# Fitting an Antibody Around a Loop Tyrosine of a YdhG-like Protein

A tyrosine in a surface loop stood at the heart of this site, touched by both chains of an antibody Fv. It belonged to the target, a YdhG-like domain-containing protein from Pseudomonadota.

Target sequence: MTSQRIHDLLSDIRLTSETHFQLVSQLRALIQTTVPGATDEVKYGGFLFSADGVPFCGVFAYSAHVSLEFGHGAAMPDPHHVLQGSGKLRRHIKLSSVDDIAHQHVALYIPLALEAARRA

Starting antibody: VH: QITLKESGPTLVKPTQTLTLTCTVSGFLLKEYDINWIRQPPGKALEWLGVIRDNDFTFYNAAFMSRLTITKDNSKNQVVLTMNNMDPVDTATYYCARDIELGFEPGLDYWGQGTLVTVSS VL: DIQMTQSPSSLSASVGDRVTITCKASQDKYFEVAWYQQKPGKAPKLLIYDISKRHTGVPDRFSGSGYGTDFTFTISSLQPEDIATYFCQQISRDTSTFGQGTKLEIK

The predicted pose of the binder on its target:
Amino acid sequence: MTSQRIHDLLSDIRLTSETHFQLVSQLRALIQTTVPGATDEVKYGGFLFSADGVPFCGVFAYSAHVSLEFGHGAAMPDPHHVLQGSGKLRRHIKLSSVDDIAHQHVALYIPLALEAARRA
Amino acid sequence: QITLKESGPTLVKPTQTLTLTCTVSGFLLKEYDINWIRQPPGKALEWLGVIRDNDFTFYNAAFMSRLTITKDNSKNQVVLTMNNMDPVDTATYYCARDIELGFEPGLDYWGQGTLVTVSS
Amino acid sequence: DIQMTQSPSSLSASVGDRVTITCKASQDKYFEVAWYQQKPGKAPKLLIYDISKRHTGVPDRFSGSGYGTDFTFTISSLQPEDIATYFCQQISRDTSTFGQGTKLEIK
């Protein structure tokens, strides 16, 4: 069921945008590599990632971009000034292409997101 | 105390533009998503659109061509503009706040609504 | 374009009865579900969000469940003050749809 919902959502994203599909797929792989043992599930139209039962980030494809979202983003350090959002808790990184993963320093932010979520 | 209040004209003529203002208090507008919903007399609720805490807007496709939602965080106001009104647009119009997300949406506070009549 | 079809459109039940209202989505698009109560002349009130979570102050007799395209709202023991119209709502990140509503009356 969970694996099938992940496959179904990836398939749906690909039908609307090959670029978003590649971007989402690479973000999922990077998160799982960066946080060994991270699990994901389909929730609220995207992919929610948890470590030891603690949700720490999500990947959402919108019509114009992909968003990497942090539920406790307001508590994260932001050394490269790439976090966006003005909400009480949440922040995000907007991505338009695979190159943005490196350009926006996503690999650095994933562990920061996990640490912020664990301290909450 | 959290409140939302809709204000604007209660009677408009066909083809005119409707402008409604949602004034909020008890929370920071920049931190929450605000939705507009309408209800024709005796009929179901119709979702019109949302303006998010980050200013992104999404609209119901049926209204998208004539609907604009804007906000002014300094005035705690969200504005609905709907062009080319028709008698079928007669409804009670509500603004409503979304729950502050992690990933669990729902409209937790509603305005009292304002009835807008479009007379032919 | 997701449609939410509520059943039944109206029902009449006695105080103490178990009441069940269903909401069926036209397709599974990974949305969230909320349920609202609306009394005549009033704005809707959130009862259930995230499919099954009761909003603050909502009595224990109200519950929600569901998966995929099939969602259920239950009042375990109907009270006289539960006379209202009930709405489901699907919530996606970029769109939302309400069901047609279910008018609940006491016999």
């Amino acid at each position: 069921m969970t694996s099938q919902r992940i496959h179904d959502l990836l398939s749906d994203i690909r039908l609307t945008s090959e670029t978003h599909f590649q971007l989402v797929s690479q973000l999922r792989a990077l998160i799982q590599t960066t946080v060994p043992g991270a699990t994901d599930e389909v929730k609220y139209g995207g992919f929610l990632f948890s470590a030891d039962g603690v949700p720490f980030c999500g990947v959402f494809a919108y019509s114009a971009h992909v968003s990497l979202e942090f539920g406790h983003g307001a508590a994260m350090p932001d050394p490269h000034h790439v976090l966006q959002g003005s909400g009480k808790l949440r922040r995000h990184i907007k991505l338009s292409s695979v190159d943005d993963i490196a350009h926006q320093h996503v690999a650095l932010y994933i562990p920061l997101a996990l640490e912020a979520a664990r301290r909450a | 105390q959290i409140t939302l209040k809709e204000s604007g004209p209660t009677l408009v003529k066909p083809t005119q533009t409707l402008t409604l203002t949602c004034t909020v208090s008890g929370f920071l507008l920049k931190e929450y998503d605000i939705n507009w919903i309408r209800q024709p007399p005796g009929k179901a609720l119709e979702w019109l659109g949302v303006i998010r805490d980050n200013d992104f807007t999404f609209y119901n496709a049926a209204f998208m061509s004539r609907l604009t939602i804007t906000k002014d965080n300094s005035k705690n106001q969200v504005v609905l503009t709907m062009n080319n009104m028709d008698p079928v647009d007669t409804a009670t119009y509500y603004c409503a706040r979304d729950i502050e997300l992690g990933f669990e949406p729902g409209l937790d506070y509603w305005g009292q609504g304002t009835l807008v009549t479009v007379s032919s | 374009d997701i449609q939410m079809t509520q059943s039944p459109s109206s029902l009449s039940a006695s105080v103490g009865d178990r009441v069940t209202i269903t909401c069926k989505a036209s397709q599974d698009k990974y949305f969230e579900v909320a349920w609202y109560q609306q009394k005549p002349g009033k704005a809707p009130k959130l009862l259930i969000y995230d499919i099954s979570k009761r909003h603050t102050g909502v009595p224990d007799r109200f519950s929600g469940s569901g998966y995929g395209t099939d969602f259920t709202f239950t009042i375990s023991s109907l009270q006289p003050e539960d006379i209202a119209t009930y709405f489901c709502q699907q919530i996606s990140r970029d769109t939302s749809t309400f069901g047609q509503g279910t008018k609940l009356e006491i016999k």

All structures were computed, and each effect came from comparing the scores of modelled interfaces, not from measurement. Antibody residues are marked HC (heavy chain) or LC (light chain) and numbered sequentially along each chain; unmarked residues are the target's. Each mutant was made from, and compared with, the best design up to that point, called the parent sequence.

## 1. HC proline 105 to tyrosine

HC Pro105, in CDR-H3, rested against the loop tyrosine, Tyr44. Its replacement was predicted to boost binding, and the mutant became the parent sequence. HC Tyr105 kept the packing and added hydrogen bonds to Arg90 and, through its backbone, to Tyr44. The gain probably reflected two things proline lacks: a backbone NH and a polar tip.

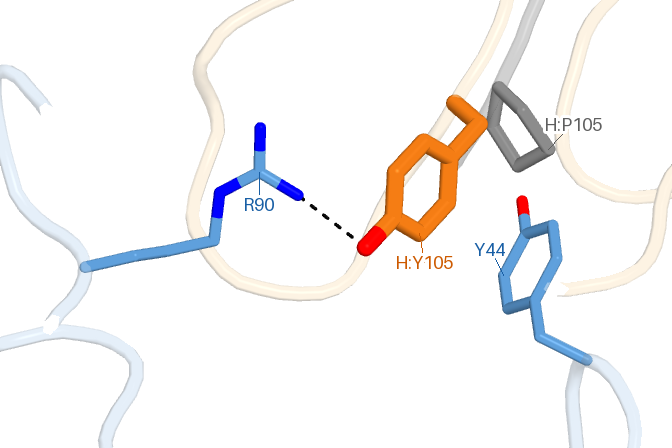
HC proline 105 (gray) to tyrosine (orange), with target residues Tyr44 and Arg90 in blue. Here and below, any dashes link polar atoms that lie close in one sampled model; the discussion ignores those that don't recur across predictions.

## 2. HC glutamate 100 to tryptophan

In the same loop, HC Glu100 touched Leu89 and formed a salt bridge with Arg90. The tryptophan mutant was inferior by the score. Its ring found no lasting contact, and CDR-H2 lost contacts with His65, Ser86 and His92. A flexible acid seemed to suit this basic target loop better than a bulky aromatic.

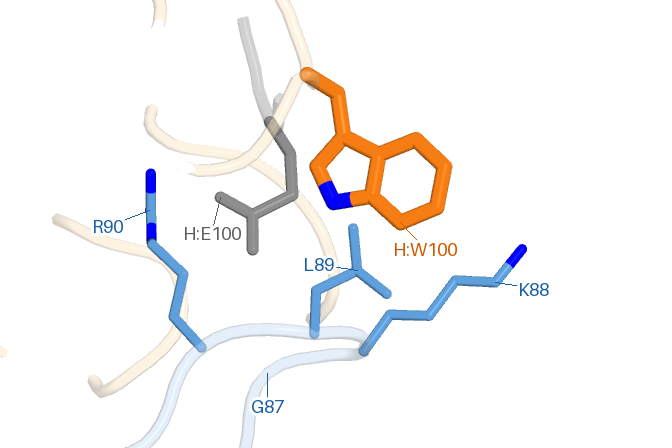
HC glutamate 100 to tryptophan, beside Lys88, Leu89 and Arg90.

## 3. HC glycine 102 to tyrosine and HC phenylalanine 103 to leucine

Within CDR-H3, HC Gly102 grazed Gly71, Leu89 and Arg90, while HC Phe103 lay across Leu48, Phe56, Cys57, Glu69, Phe70 and Gly71. Together, the substitutions were predicted to impair binding. The tyrosine met Leu48, Pro55 and Gly71 and hydrogen-bonded to the Cys57 backbone, while the leucine touched only Leu48 and Phe60. They may have competed for one patch, but this mutant could not separate their effects.

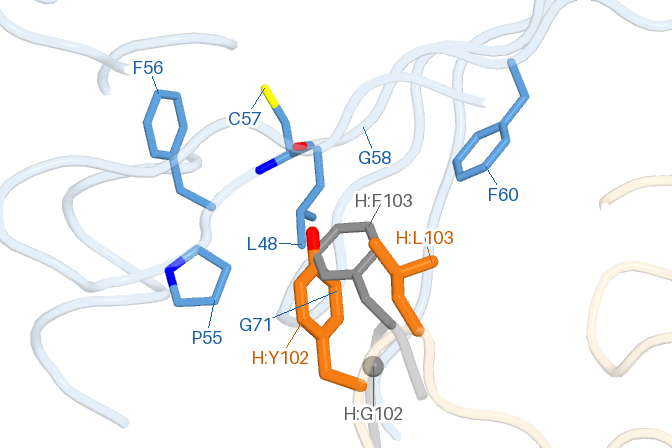
HC glycine 102 to tyrosine and HC phenylalanine 103 to leucine, near Leu48, Pro55, Cys57, Phe60 and Gly71.

## 4. HC phenylalanine 103 to lysine

Here the ring covering the largely nonpolar patch around Leu48 and Phe56 gave way to a charged side chain. This was predicted to diminish binding sharply. Lysine retained only the packing against Leu48 and made a backbone hydrogen bond to Tyr44. Lost coverage and the cost of stripping water from a charge were the likely causes.

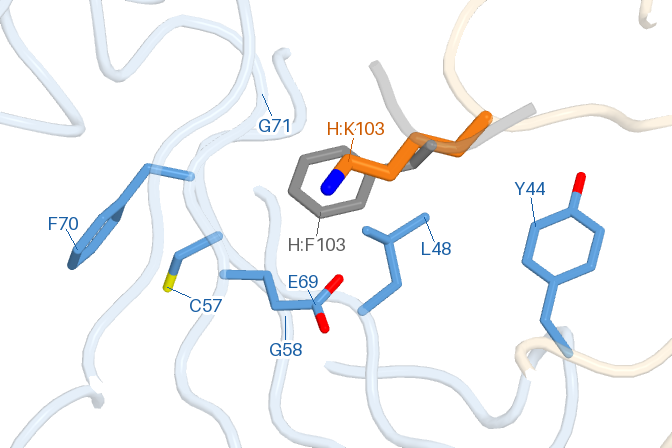
HC phenylalanine 103 to lysine, with Tyr44, Leu48, Cys57 and Phe70.

## 5. HC aspartate 33 to phenylalanine

HC Asp33, in CDR-H1, formed a salt bridge with Arg90. Predicted binding hardly changed, and the parent sequence stood. Phenylalanine made no stable contact, and HC Asp53 also lost its bridge to Arg90. New bonds from HC Arg52 to Tyr62 and Glu69 may have compensated.

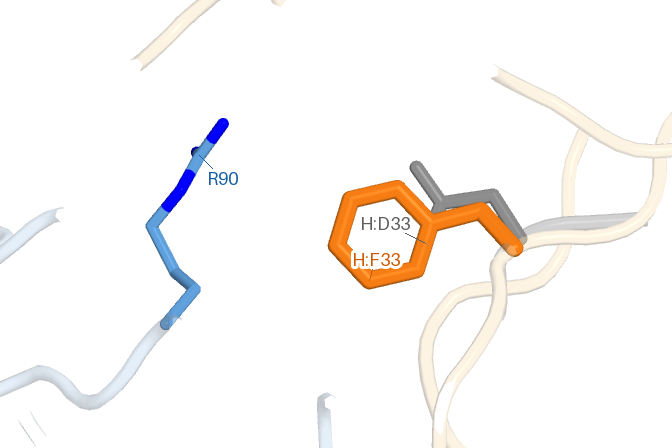
HC aspartate 33 to phenylalanine, shown with Arg90.

## 6. HC aspartate 53 to threonine

In CDR-H2, HC Asp53 paired with Arg90, lay against Gly87 and hydrogen-bonded through its backbone to Ser86. By the score, the mutant was about level with the parent sequence. Threonine kept the Ser86 and Gly87 contacts, so the lost salt bridge appeared dispensable, or was offset by new CDR-H3 contacts with Arg90.

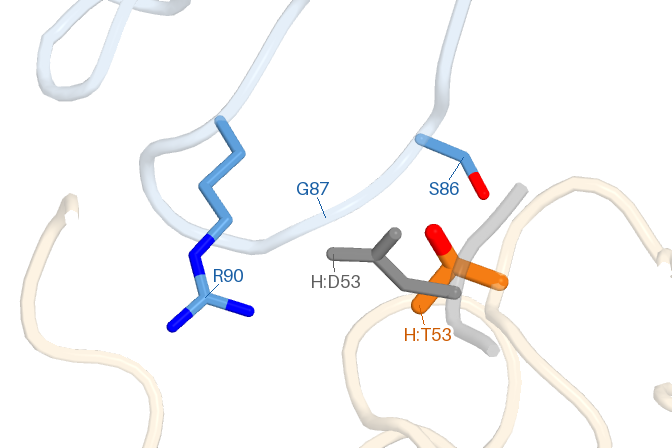
HC aspartate 53 to threonine, beside Ser86, Gly87 and Arg90.

## 7. HC glutamate 104 to serine

HC Glu104, in CDR-H3, only brushed Tyr44. Serine left predicted binding about the same and was not retained. It skimmed Lys43 and Tyr44, suggesting that neither side chain contributed much.

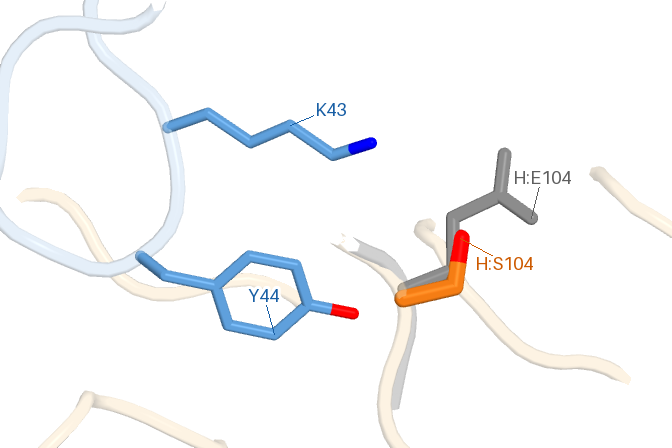
HC glutamate 104 to serine, near Lys43 and Tyr44.

## 8. HC aspartate 53 to asparagine

The aspartate contacting Ser86, Gly87 and Arg90 was next exchanged for its neutral amide. The substitution was predicted to impair binding. Asparagine kept the first two contacts and lost the salt bridge, just as threonine had without penalty, so the contacts did not explain the difference.

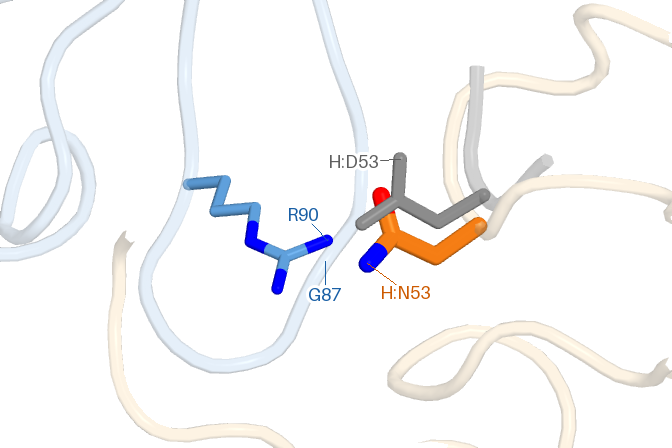
HC aspartate 53 to asparagine, with Gly87 and Arg90.

## 9. HC phenylalanine 103 to leucine

Leucine again replaced the ring on the Leu48 patch, this time with HC Gly102 intact. The mutant scored about the same as the parent sequence, which was kept. Leucine nestled against Leu48, Cys57 and Gly71. Set beside lysine, this suggested that nonpolar character mattered more than aromaticity. It also implicated the tyrosine, alone or in combination, in the decline of mutant 3.

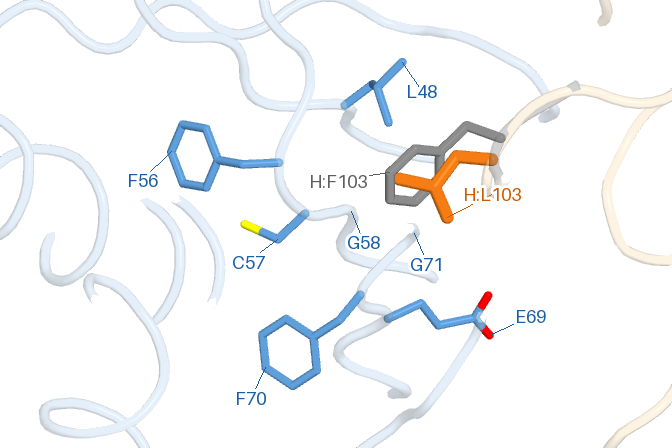
HC phenylalanine 103 to leucine, among Leu48, Phe56, Cys57 and Gly71.

## 10. LC aspartate 28 to threonine

LC Asp28, in CDR-L1, formed a salt bridge with Arg5 on a target helix. No appreciable change in binding was predicted, and aspartate stayed. Threonine held no steady contact, but neighboring LC Lys29 gained a backbone hydrogen bond to Arg5 and a salt bridge with Asp12, plausibly an even trade.

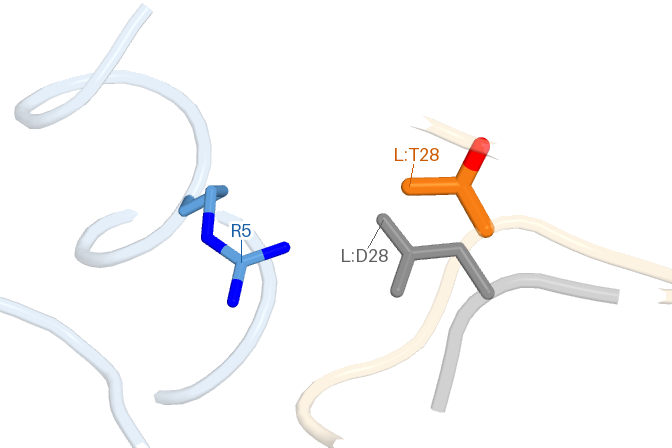
LC aspartate 28 to threonine, shown with Arg5.

## 11. HC lysine 30 to threonine

HC Lys30, in CDR-H1, made only glancing contact with Ser86 and Gly87. Threonine proved inferior by the score. It packed against Gly87 and Lys88 and joined the latter in a backbone-to-backbone hydrogen bond, but HC Asp53 let go of Ser86 and Gly87, and HC Asn54 of His92. The local gain apparently came at the expense of CDR-H2.

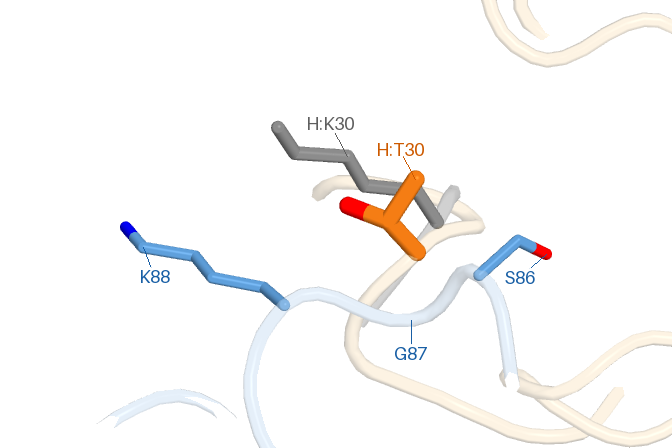
HC lysine 30 to threonine near Ser86, Gly87 and Lys88, with the old binder superimposed on the new pose.

## 12. HC phenylalanine 58 to tryptophan

HC Phe58, in CDR-H2, leaned on Tyr62. Enlarging the ring was roughly neutral by the score, and the parent sequence remained. Tryptophan likewise touched only Tyr62, so its extra surface seemed to go unused.

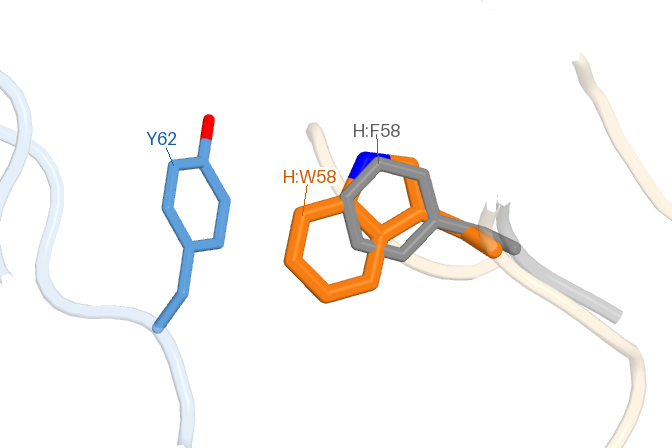
HC phenylalanine 58 to tryptophan, beside Tyr62.

## 13. HC glycine 102 to tryptophan

The glycine that lightly touched Gly71, Leu89 and Arg90 was now replaced on its own. Tryptophan was predicted to diminish binding. It spread over Leu48, Pro55, Phe56, Cys57, Phe70, Gly71 and Arg90, while HC Phe103 lost Cys57 and Gly71. As in mutant 3, a large ring probably crowded its neighbor. Both mutants also lost the salt bridge from HC Glu100 to Arg90, but mutant 9 had tolerated that loss.

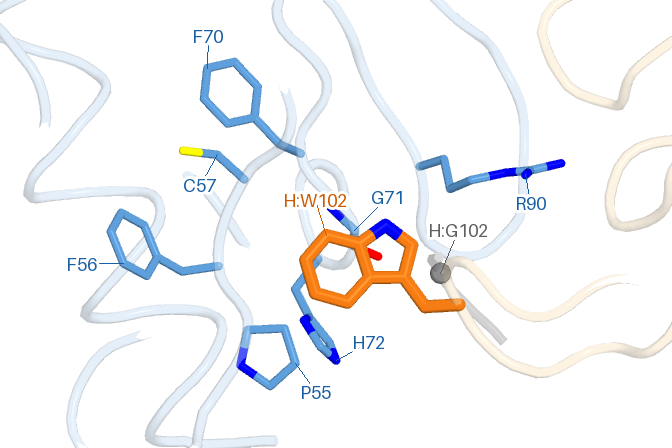
HC glycine 102 to tryptophan, with Pro55, Phe56, Cys57, Phe70, Gly71 and Arg90.

## 14. HC asparagine 54 to aspartate

HC Asn54, in CDR-H2, sat against His92. The substitution was predicted to improve binding greatly and entered the parent sequence. Aspartate kept that packing, hydrogen-bonded to His92 and formed a salt bridge with Lys94, probably because it supplied a complementary charge with little change of shape. HC Asp53 gained hydrogen bonds to the backbone of Ser86 and Gly87, although both it and HC Asp33 lost their bridges to Arg90.

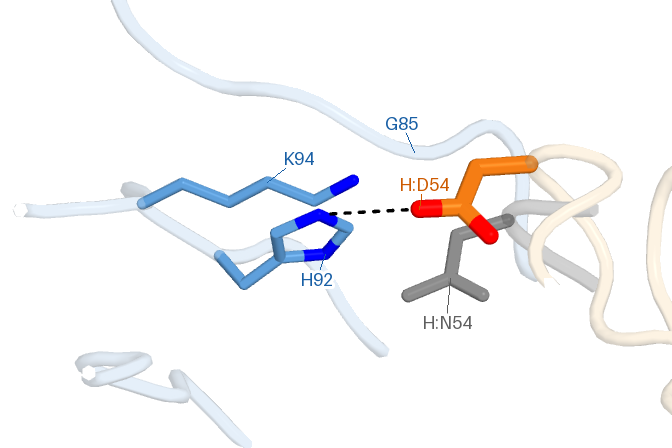
HC asparagine 54 to aspartate, near Gly85, His92 and Lys94.

## 15. HC phenylalanine 58 to leucine and LC serine 92 to arginine

HC Phe58 rested on Tyr62, while LC Ser92, in CDR-L3, scarcely reached Tyr44 and Gly45. The double mutant was superior by the score, and both substitutions were kept. Leucine still touched Tyr62, now joined by HC Arg52 and HC Phe56, and the long arginine lay against Tyr44 and Gly45. A closer fit around either tyrosine could have helped; neither substitution was tested alone.

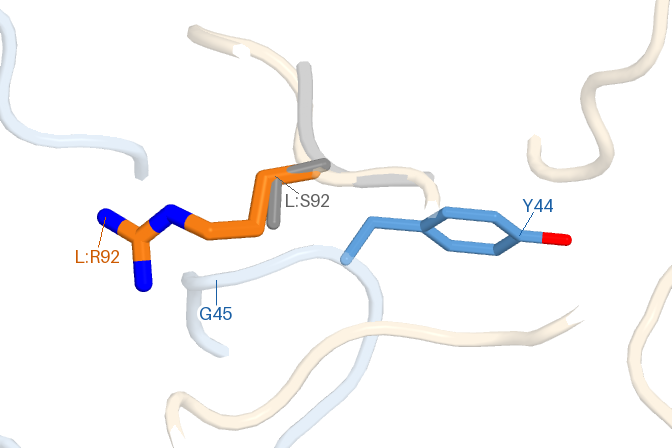
LC serine 92 to arginine, beside Tyr44 and Gly45.

## What the target asked of a binder

Mutant 15 was the best overall, far superior to the start by the score, with a confidently modelled interface. It carried HC Asp54, HC Leu58, HC Tyr105 and LC Arg92.

Final antibody: VH: QITLKESGPTLVKPTQTLTLTCTVSGFLLKEYDINWIRQPPGKALEWLGVIRDDDFTLYNAAFMSRLTITKDNSKNQVVLTMNNMDPVDTATYYCARDIELGFEYGLDYWGQGTLVTVSS VL: DIQMTQSPSSLSASVGDRVTITCKASQDKYFEVAWYQQKPGKAPKLLIYDISKRHTGVPDRFSGSGYGTDFTFTISSLQPEDIATYFCQQIRRDTSTFGQGTKLEIK

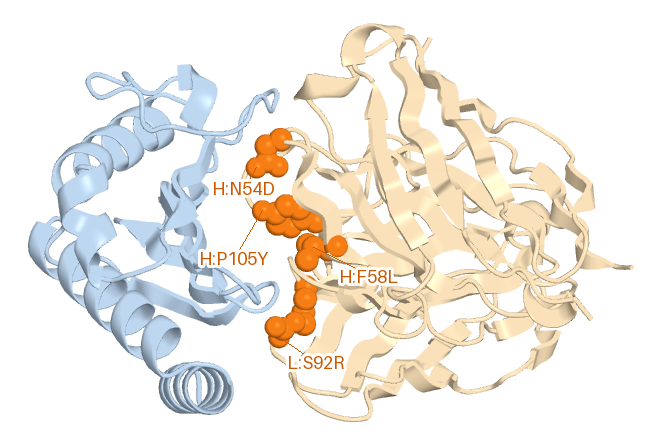
The final complex, with the target pale blue, the binder pale orange and side chains that differ from the start as orange spheres.

The predictions favored enclosing Tyr44, with a tyrosine at HC 105 that also reached Arg90, and placing a short acid at HC 54 opposite His92 and Lys94. They preferred a nonpolar side chain, phenylalanine or leucine, at HC 103 on the Leu48 patch, with glycine beside it at HC 102 and glutamate at HC 100. HC Leu58 and LC Arg92 were favored as a pair. LC Tyr30 and LC Arg93 made broad contacts but were never varied.

The predictions argued most strongly against lysine at HC 103, and also against large rings at HC 100 or HC 102, threonine at HC 30 and asparagine at HC 53. Several salt bridges appeared replaceable, and extra contacts were no guarantee of a gain when neighboring residues lost theirs.